Client: My target is a MarR-family DNA-binding transcriptional regulator from Ferrimonas: MAQAQLSKLMDAVEIFRDVYSEIPPQTCLMFMQVCQEEGCSIKDLQERFEMSQASASRNARLLSDRVHSGRQGLGLVELRIDEQDYRIKRAYLTEKGREIRDRLTNIV

My starting binder is this nanobody: EVQLVESGGGVVQPGGSLRLSCAASGFTFSIYGMSWVRQAPGKGPEWVSRIYGADGAAYYADSVKGRFTISRDNSKNTLYLQMNSLRPEDTALYYCARWSLSGEGLYSSSQGTLVTVSS

Modelled complex:
């Protein structure tokens, strides 16, 4: 029982590593929160996980498809600007992100 | 709808080389870890190698380290196994699969590709 449960947890970790083998734990947490609540803001994520603004921004950019001097993001979320406050960005799953969500939920 | 089709097997003398290919379709190849598994006559399946999805970190069974190289081309949805310095004990039916610790991954619906190493 415990061994089978731990194997499922290990598979979930390996799913994230298939996306990026050095994926930071905070990035995984932020992604899973977006899976639970699409449309949550970067500020919401920052507060929930007690991150600095800089850390929240870096992790959100890593999850997106951002291109920065030859560096691409993971493409798991899409950042959309809030229509009422252009300083607020909200995260939604991409098709690739939904596939990762489904793989994770099929294990656990 | 998920399909994995292996090719590149054949008969080769000891010390020879072969390159196996696995064509993937029906899923987002670049985000799935992949593996090669082989099954020798009269034996159970043996894991050979695995490779992570996007960044391609690779791992090998001790029996093939230094002789086999796993690789992938995500733009072509294709997995490869370069097999060098082949030995008679490498004779097996080779399959590609999506990697999983809990379930050994998904085996191809095809019959794999046969590698025979004999003089």
């Amino acid at each position: 029982m415990a061994q089978a449960q731990l194997s499922k947890l290990m598979d979930a970790v390996e799913i994230f590593r298939d996306v990026y083998s050095e994926i930071p734990p905070q990035t995984c947490l932020m992604f899973m929160q977006v899976c639970q609540e699409e449309g949550c803001s970067i500020k919401d994520l920052q507060e929930r996980f007690e991150m600095s603004q800089a850390s929240a921004s870096r992790n959100a950019r890593l999850l997106s498809d951002r291109v920065h001097s030859g560096r691409q993001g993971l493409g798991l979320v899409e950042l959309r600007i809030d229509e009422q406050d252009y300083r607020i960005k909200r995260a939604y799953l991409t098709e690739k992100g939904r596939e990762i969500r489904d793989r994770l939920t099929n294990i656990v | 709808e998920v399909q994995l089709v292996e090719s590149g097997g054949g008969v080769v003398q000891p010390g020879g080389s072969l390159r196996l290919s696995c064509a993937a379709s029906g899923f987002t190849f670049s985000i799935y870890g992949m593996s090669w598994v082989r099954q020798a006559p009269g034996k159970g399946p043996e894991w050979v190698s695995r490779i992570y999805g996007a960044d391609g970190a690779a791992y090998y069974a001790d029996s093939v380290k230094g002789r086999f190289t796993i690789s992938r081309d995500n733009s072509k949805n294709t997995l490869y196994l370069q097999m060098n310095s082949l030995r008679p004990e490498d004779t097996a039916l080779y399959y590609c699969a999506r990697w999983s610790l809990s379930g050994e991954g998904l085996y191809s619906s095809s019959q794999g590709t046969l590698v025979t190493v004999s003089s």

Where does it sit?

Consultant: On a mostly helical surface. One target stretch carries D11, E14, R17, D18 and V19, leading into a loop at Y20 and S21. Another carries E95, K96, E99, I100 and R103, and a loop with Q72 and L74 lies nearby. The complexes are models and the outcomes are predicted from them, so neither is measured. Nanobody numbering is sequential and follows no antibody scheme.

Client: Let's call the best design so far the parent. What does T28Q do, in the binder's CDR1 loop?

Consultant: It scores about level with the parent and is not kept. T28 hydrogen-bonds to target E99. Glutamine could also donate such a bond, but its placement here is uncertain.

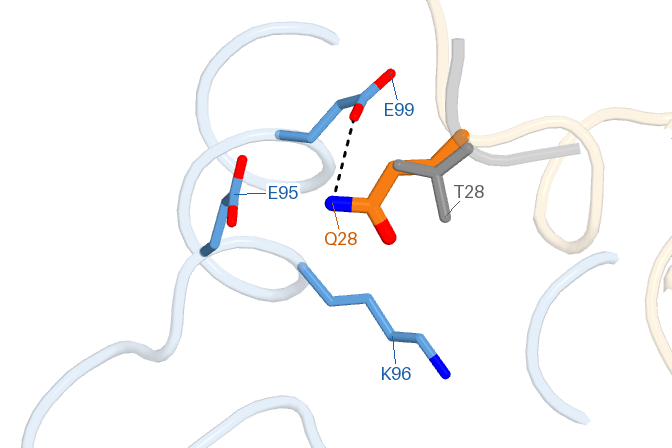
T28Q near target E95, K96 and E99, with the old side chain gray, the new one orange and target residues blue. Only one of the repeated predictions is pictured each time, with dashes for its possible hydrogen bonds; the text follows the consensus of the predictions, so the two can differ.

Client: And D55L, in CDR2?

Consultant: That is predicted to destabilize the complex. D55 rests against target S21 and hydrogen-bonds to its side chain and backbone. The mutant has no reliable pose, but a leucine side chain cannot make those bonds.

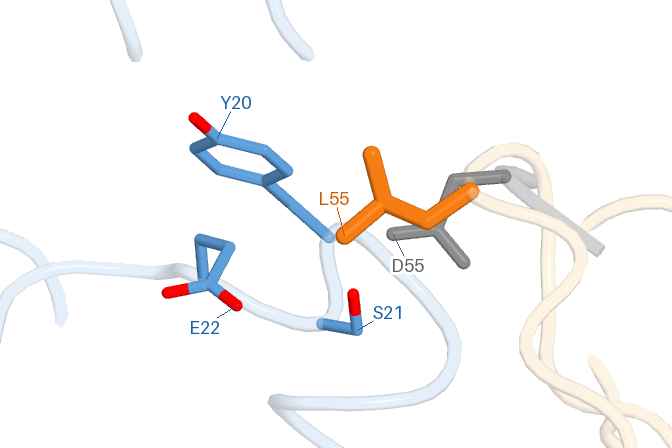
D55L laid onto the parent's pose, with target Y20, S21 and E22.

Client: What about D55S?

Consultant: It is also expected to hurt, so D55 stays. Serine's contacts are unresolved. It is polar, which suggests that aspartate's reach or charge matters too.

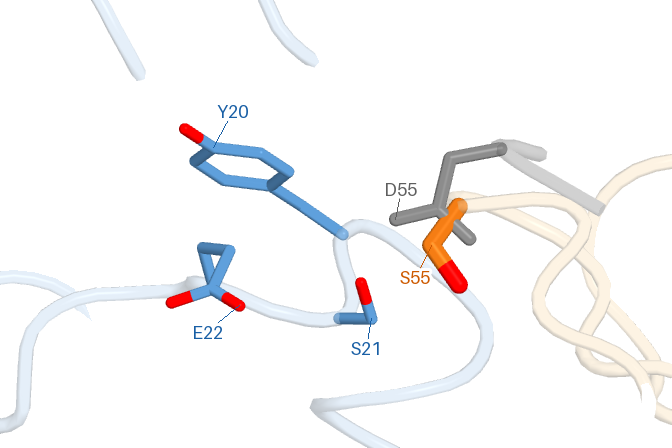
D55S laid onto the parent's pose, with target Y20, S21 and E22.

Client: How do R50H, Y52R and G53D fare together?

Consultant: This CDR2 mutant is inferior by the score. In the parent, R50 forms a salt bridge with target E14, Y52 hydrogen-bonds to E14 and R17, and the G53 backbone bonds to D18. An aspartate beside D18 might be repelled, but the new geometry is uncertain and no single mutation can be blamed.

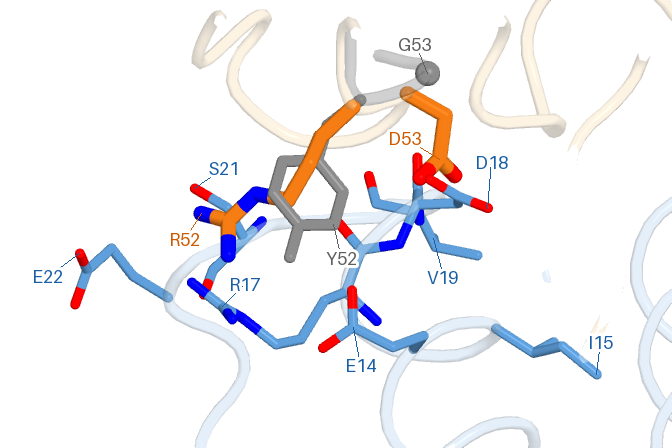
Y52R and G53D laid onto the parent's pose, near target E14, R17, D18 and S21.

Client: Back in CDR1, what about I31N?

Consultant: It is expected to hurt this parent. I31 lies against target K96, E99 and I100, and its backbone bonds to target R103. Asparagine may sacrifice nonpolar packing in this setting, though the model cannot place it reliably.

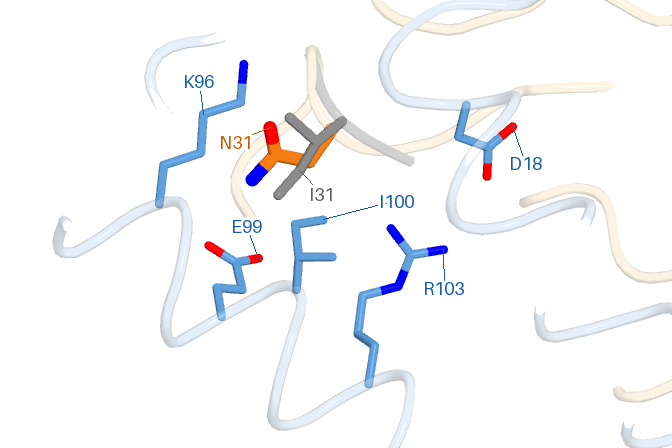
I31N with target D18, K96, E99, I100 and R103.

Client: And G33R?

Consultant: This mutant is predicted to stabilize the complex and becomes the parent. Glycine offers only a backbone hydrogen bond to target D18. Arginine forms salt bridges with E14 and D18 and bonds to the E14 backbone, apparently outweighing the like charge of nearby target R17.

The neighbors adjust too. Binder T28 and S30 gain contact with target K96, and I31 with V19, while Y52 loses E14 and A54 loses its backbone bond to D18.

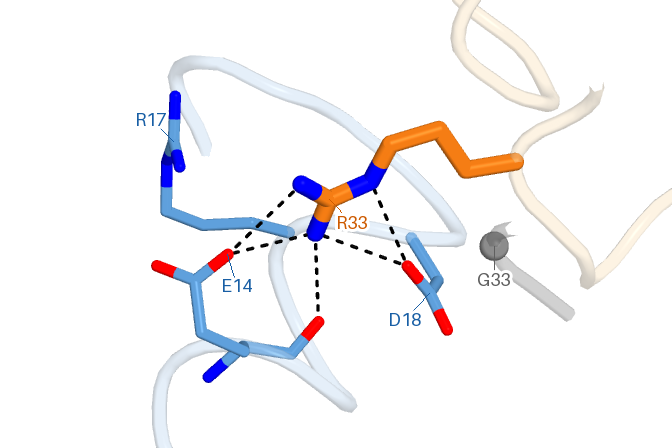
G33R with target E14, R17 and D18.

Client: From there, what do I31F, Y52R and D55T do?

Consultant: They are far inferior by the score. They alter three contact points at once: I31 against target V19, E99 and I100, Y52 against R17 and S21, and D55 bonded to S21. With no dependable pose, what replaces those contacts is unknown.

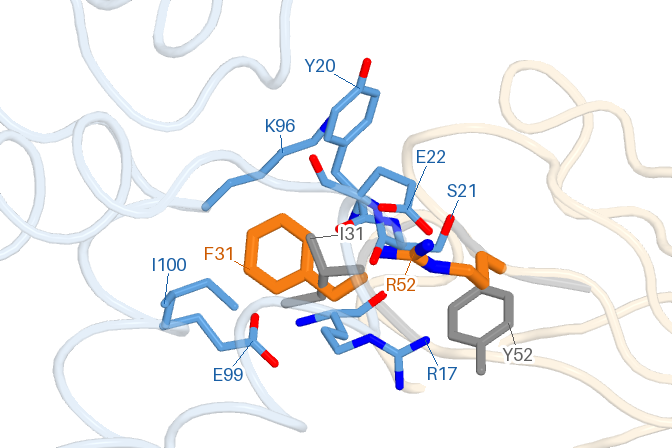
I31F and Y52R laid onto the parent's pose, near target R17, S21, E99 and I100.

Client: What about Y32L alone?

Consultant: A large destabilization is predicted. Y32 lies against target R103, and an aromatic ring suits arginine's flat, charged end. Leucine's position is uncertain, but losing the ring is a plausible cause.

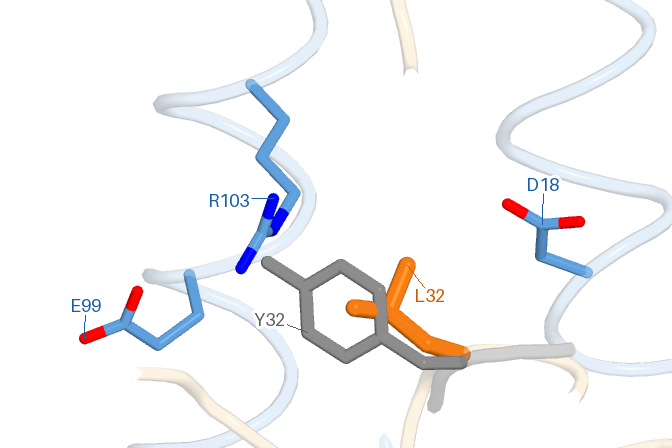
Y32L with target D18, E99 and R103.

Client: And S30Y and Y52F, with L101G in CDR3?

Consultant: That combination is expected to hurt. It replaces the serine bonded to target K96, removes the hydroxyl of Y52, and deletes the leucine side chain that touches target D11 and E14. Any of these could matter, and the new arrangement is unresolved.

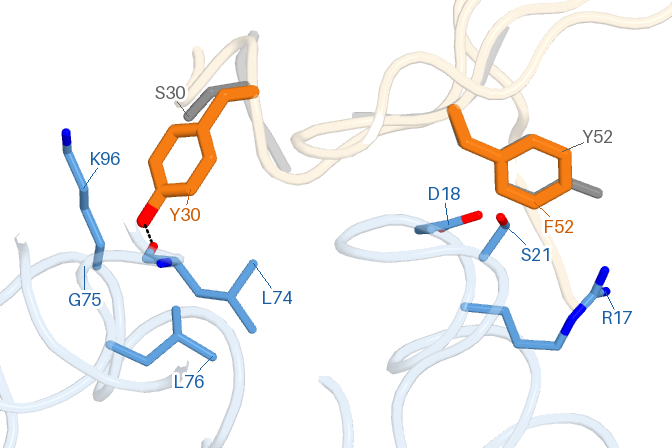
Y52F and S30Y near target R17, D18, S21, L74 and K96.

Client: How about R33G, G53A and A57I?

Consultant: The score puts that mutant far below the parent. R33's salt bridges necessarily go, and a methyl group is added where the G53 backbone meets target D18. A57 only grazes S21. I suspect the arginine loss, but the pose is unsettled and the effects are not separated.

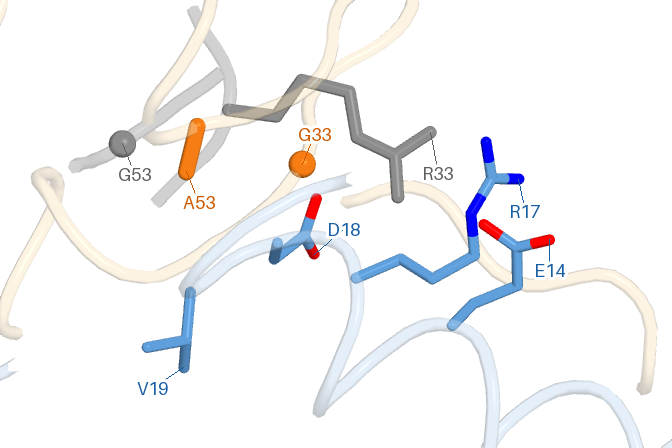
R33G and G53A with target E14, R17, D18 and V19.

Client: And I31N, R33G and S102G?

Consultant: They are predicted to destabilize the complex strongly. Again the arginine that pairs with target E14 and D18 is gone, along with I31's nonpolar side chain. Binder S102 has no persistent contact to lose in this parent. The mutant's own contacts cannot be assigned.

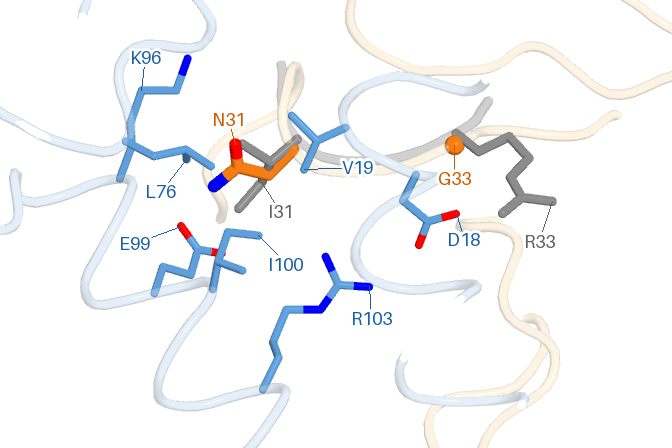
I31N and R33G near target D18, V19, K96, E99 and I100.

Client: What does T28Q do on the current parent?

Consultant: Here it is superior by the score and is carried forward. Threonine touches target K96 and bonds to E99. The longer glutamine lies along both and reaches E95 with a hydrogen bond. The same mutation is neutral on the starting design, so its value seems to depend on R33, perhaps through how the loop sits.

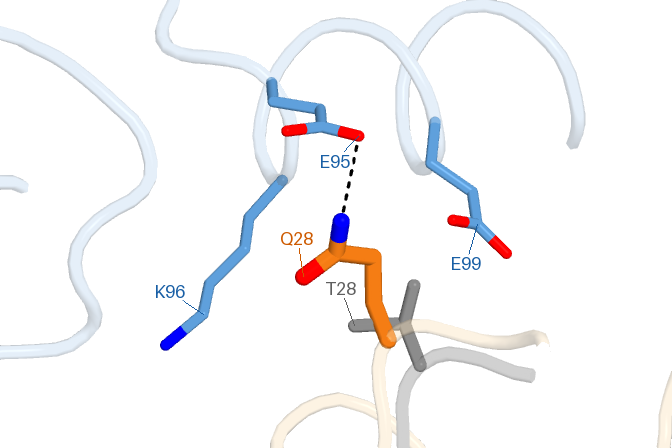
T28Q with target E95, K96 and E99.

Client: And A54M, in CDR2?

Consultant: It is expected to help, and joins the parent. The backbone hydrogen bond that alanine now makes to target V19 remains, while methionine adds packing against V19, Q72 and L74. Its flexible, nonpolar chain probably covers surface that alanine cannot reach.

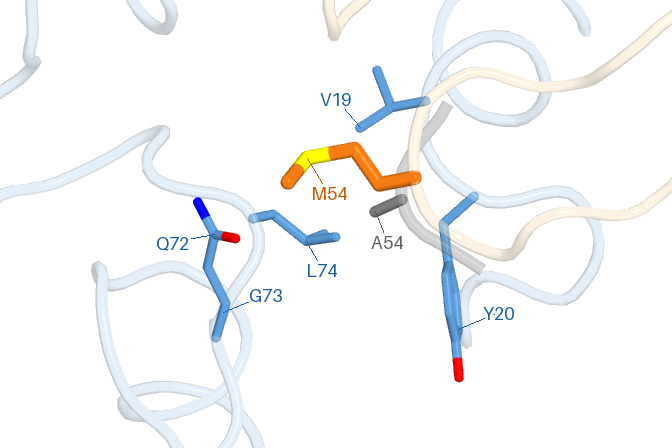
A54M with target V19, Y20, Q72, G73 and L74.

Client: What about I31N with S102G and G103R?

Consultant: Together they are predicted to stabilize the complex, and all three are kept. N31 still nestles against target V19, K96 and I100, and adds hydrogen bonds to E99 and the K96 backbone, though the backbone bond to target R103 goes. Binder positions 102 and 103 make no lasting contact before or after.

The new bonds are a tempting explanation, but I31N alone is unfavorable on the starting design. The changed parent or the CDR3 mutations could account for the difference.

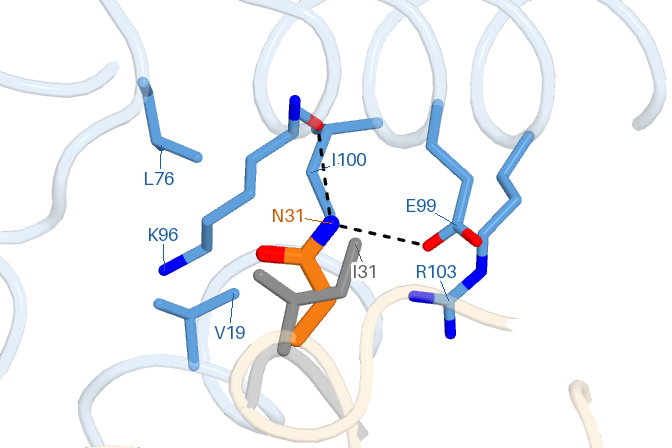
I31N with target V19, L76, K96, E99, I100 and R103.

Client: How do N31G, R33G and G53A fare?

Consultant: They are expected to hurt badly. The glycines strip away N31's side-chain bonds on one target helix and R33's salt bridges on the other, while alanine might crowd target D18. No trustworthy pose emerges to confirm this.

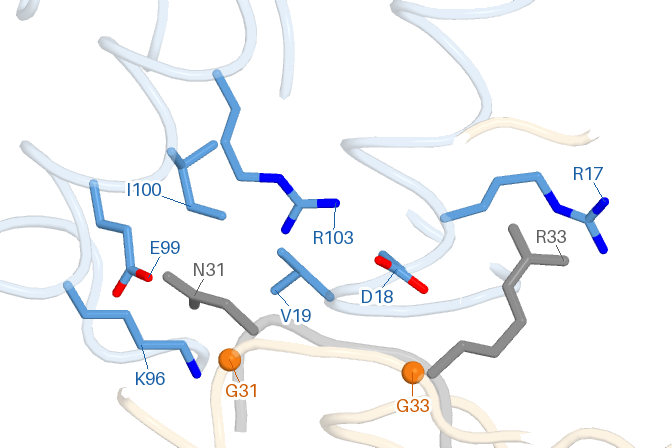
N31G and R33G near target D18, V19, K96, E99 and I100.

Client: And R33G by itself?

Consultant: It is far inferior by the score. Although the mutant's pose is unclear, this isolates the arginine and supports the inference that its pairing with target E14 and D18 anchors the interface.

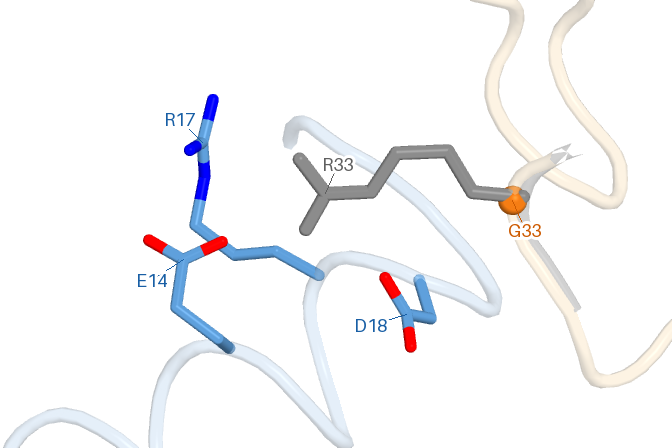
R33G with target E14, R17 and D18.

Client: What does L106Y do, in CDR3?

Consultant: Essentially no change is predicted, so leucine stays. Neither side chain keeps in touch with the target, which fits that result.

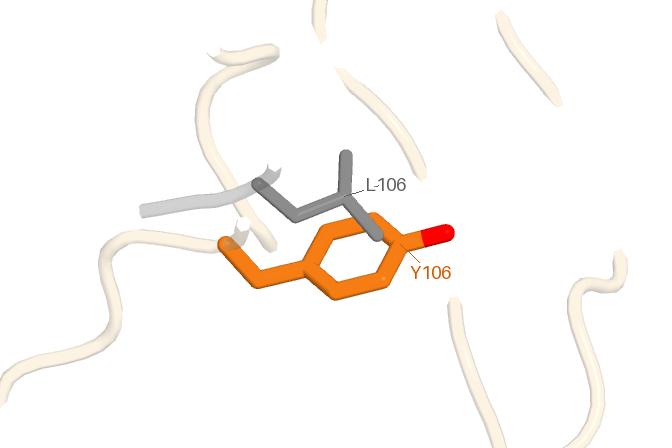
L106Y, with no target residue close enough to draw.

Client: And D55Y?

Consultant: It is predicted to destabilize the complex greatly. D55 sits against target Y20 and S21 and retains its hydrogen bonds to S21. Tyrosine cannot be placed with confidence, but like leucine and serine, it presumably fails to reproduce the carboxylate's fit.

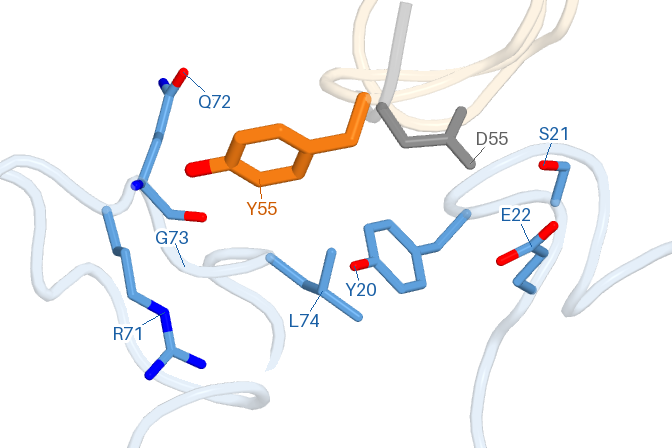
D55Y laid onto the parent's pose, near target Y20, S21, E22 and Q72.

Client: Which design is best overall?

Consultant: The one carrying T28Q, I31N, G33R, A54M, S102G and G103R: EVQLVESGGGVVQPGGSLRLSCAASGFQFSNYRMSWVRQAPGKGPEWVSRIYGMDGAAYYADSVKGRFTISRDNSKNTLYLQMNSLRPEDTALYYCARWSLGREGLYSSSQGTLVTVSS

It is far superior to the start by the score, and its predicted interface is moderately confident.

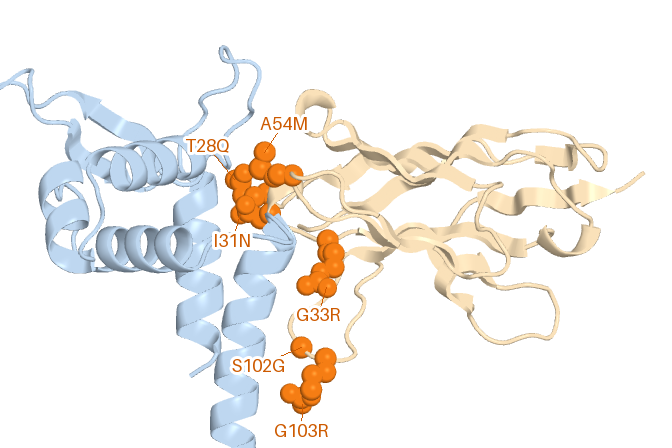
The whole final complex, with the target pale blue, the binder pale orange and side chains that differ from the start as orange spheres.

Client: So what does this target want from a binder?

Consultant: The predictions favor arginine at binder position 33 to pair with target E14 and D18, tyrosine at 32 against target R103, and aspartate at 55 to bond with S21. With those in place, they favor glutamine at 28 reaching E95 and methionine at 54 covering V19, Q72 and L74.

Position 31 should preserve packing against target V19, K96 and I100, with asparagine favored only alongside the other retained mutations. Binder S30, Y52, G53 and L101 also line the modeled interface, though the evidence for keeping them comes from combined mutations.

Avoid removing R33, trading the ring of Y32 for leucine, or replacing D55 with leucine, serine or tyrosine. Each is predicted to weaken binding.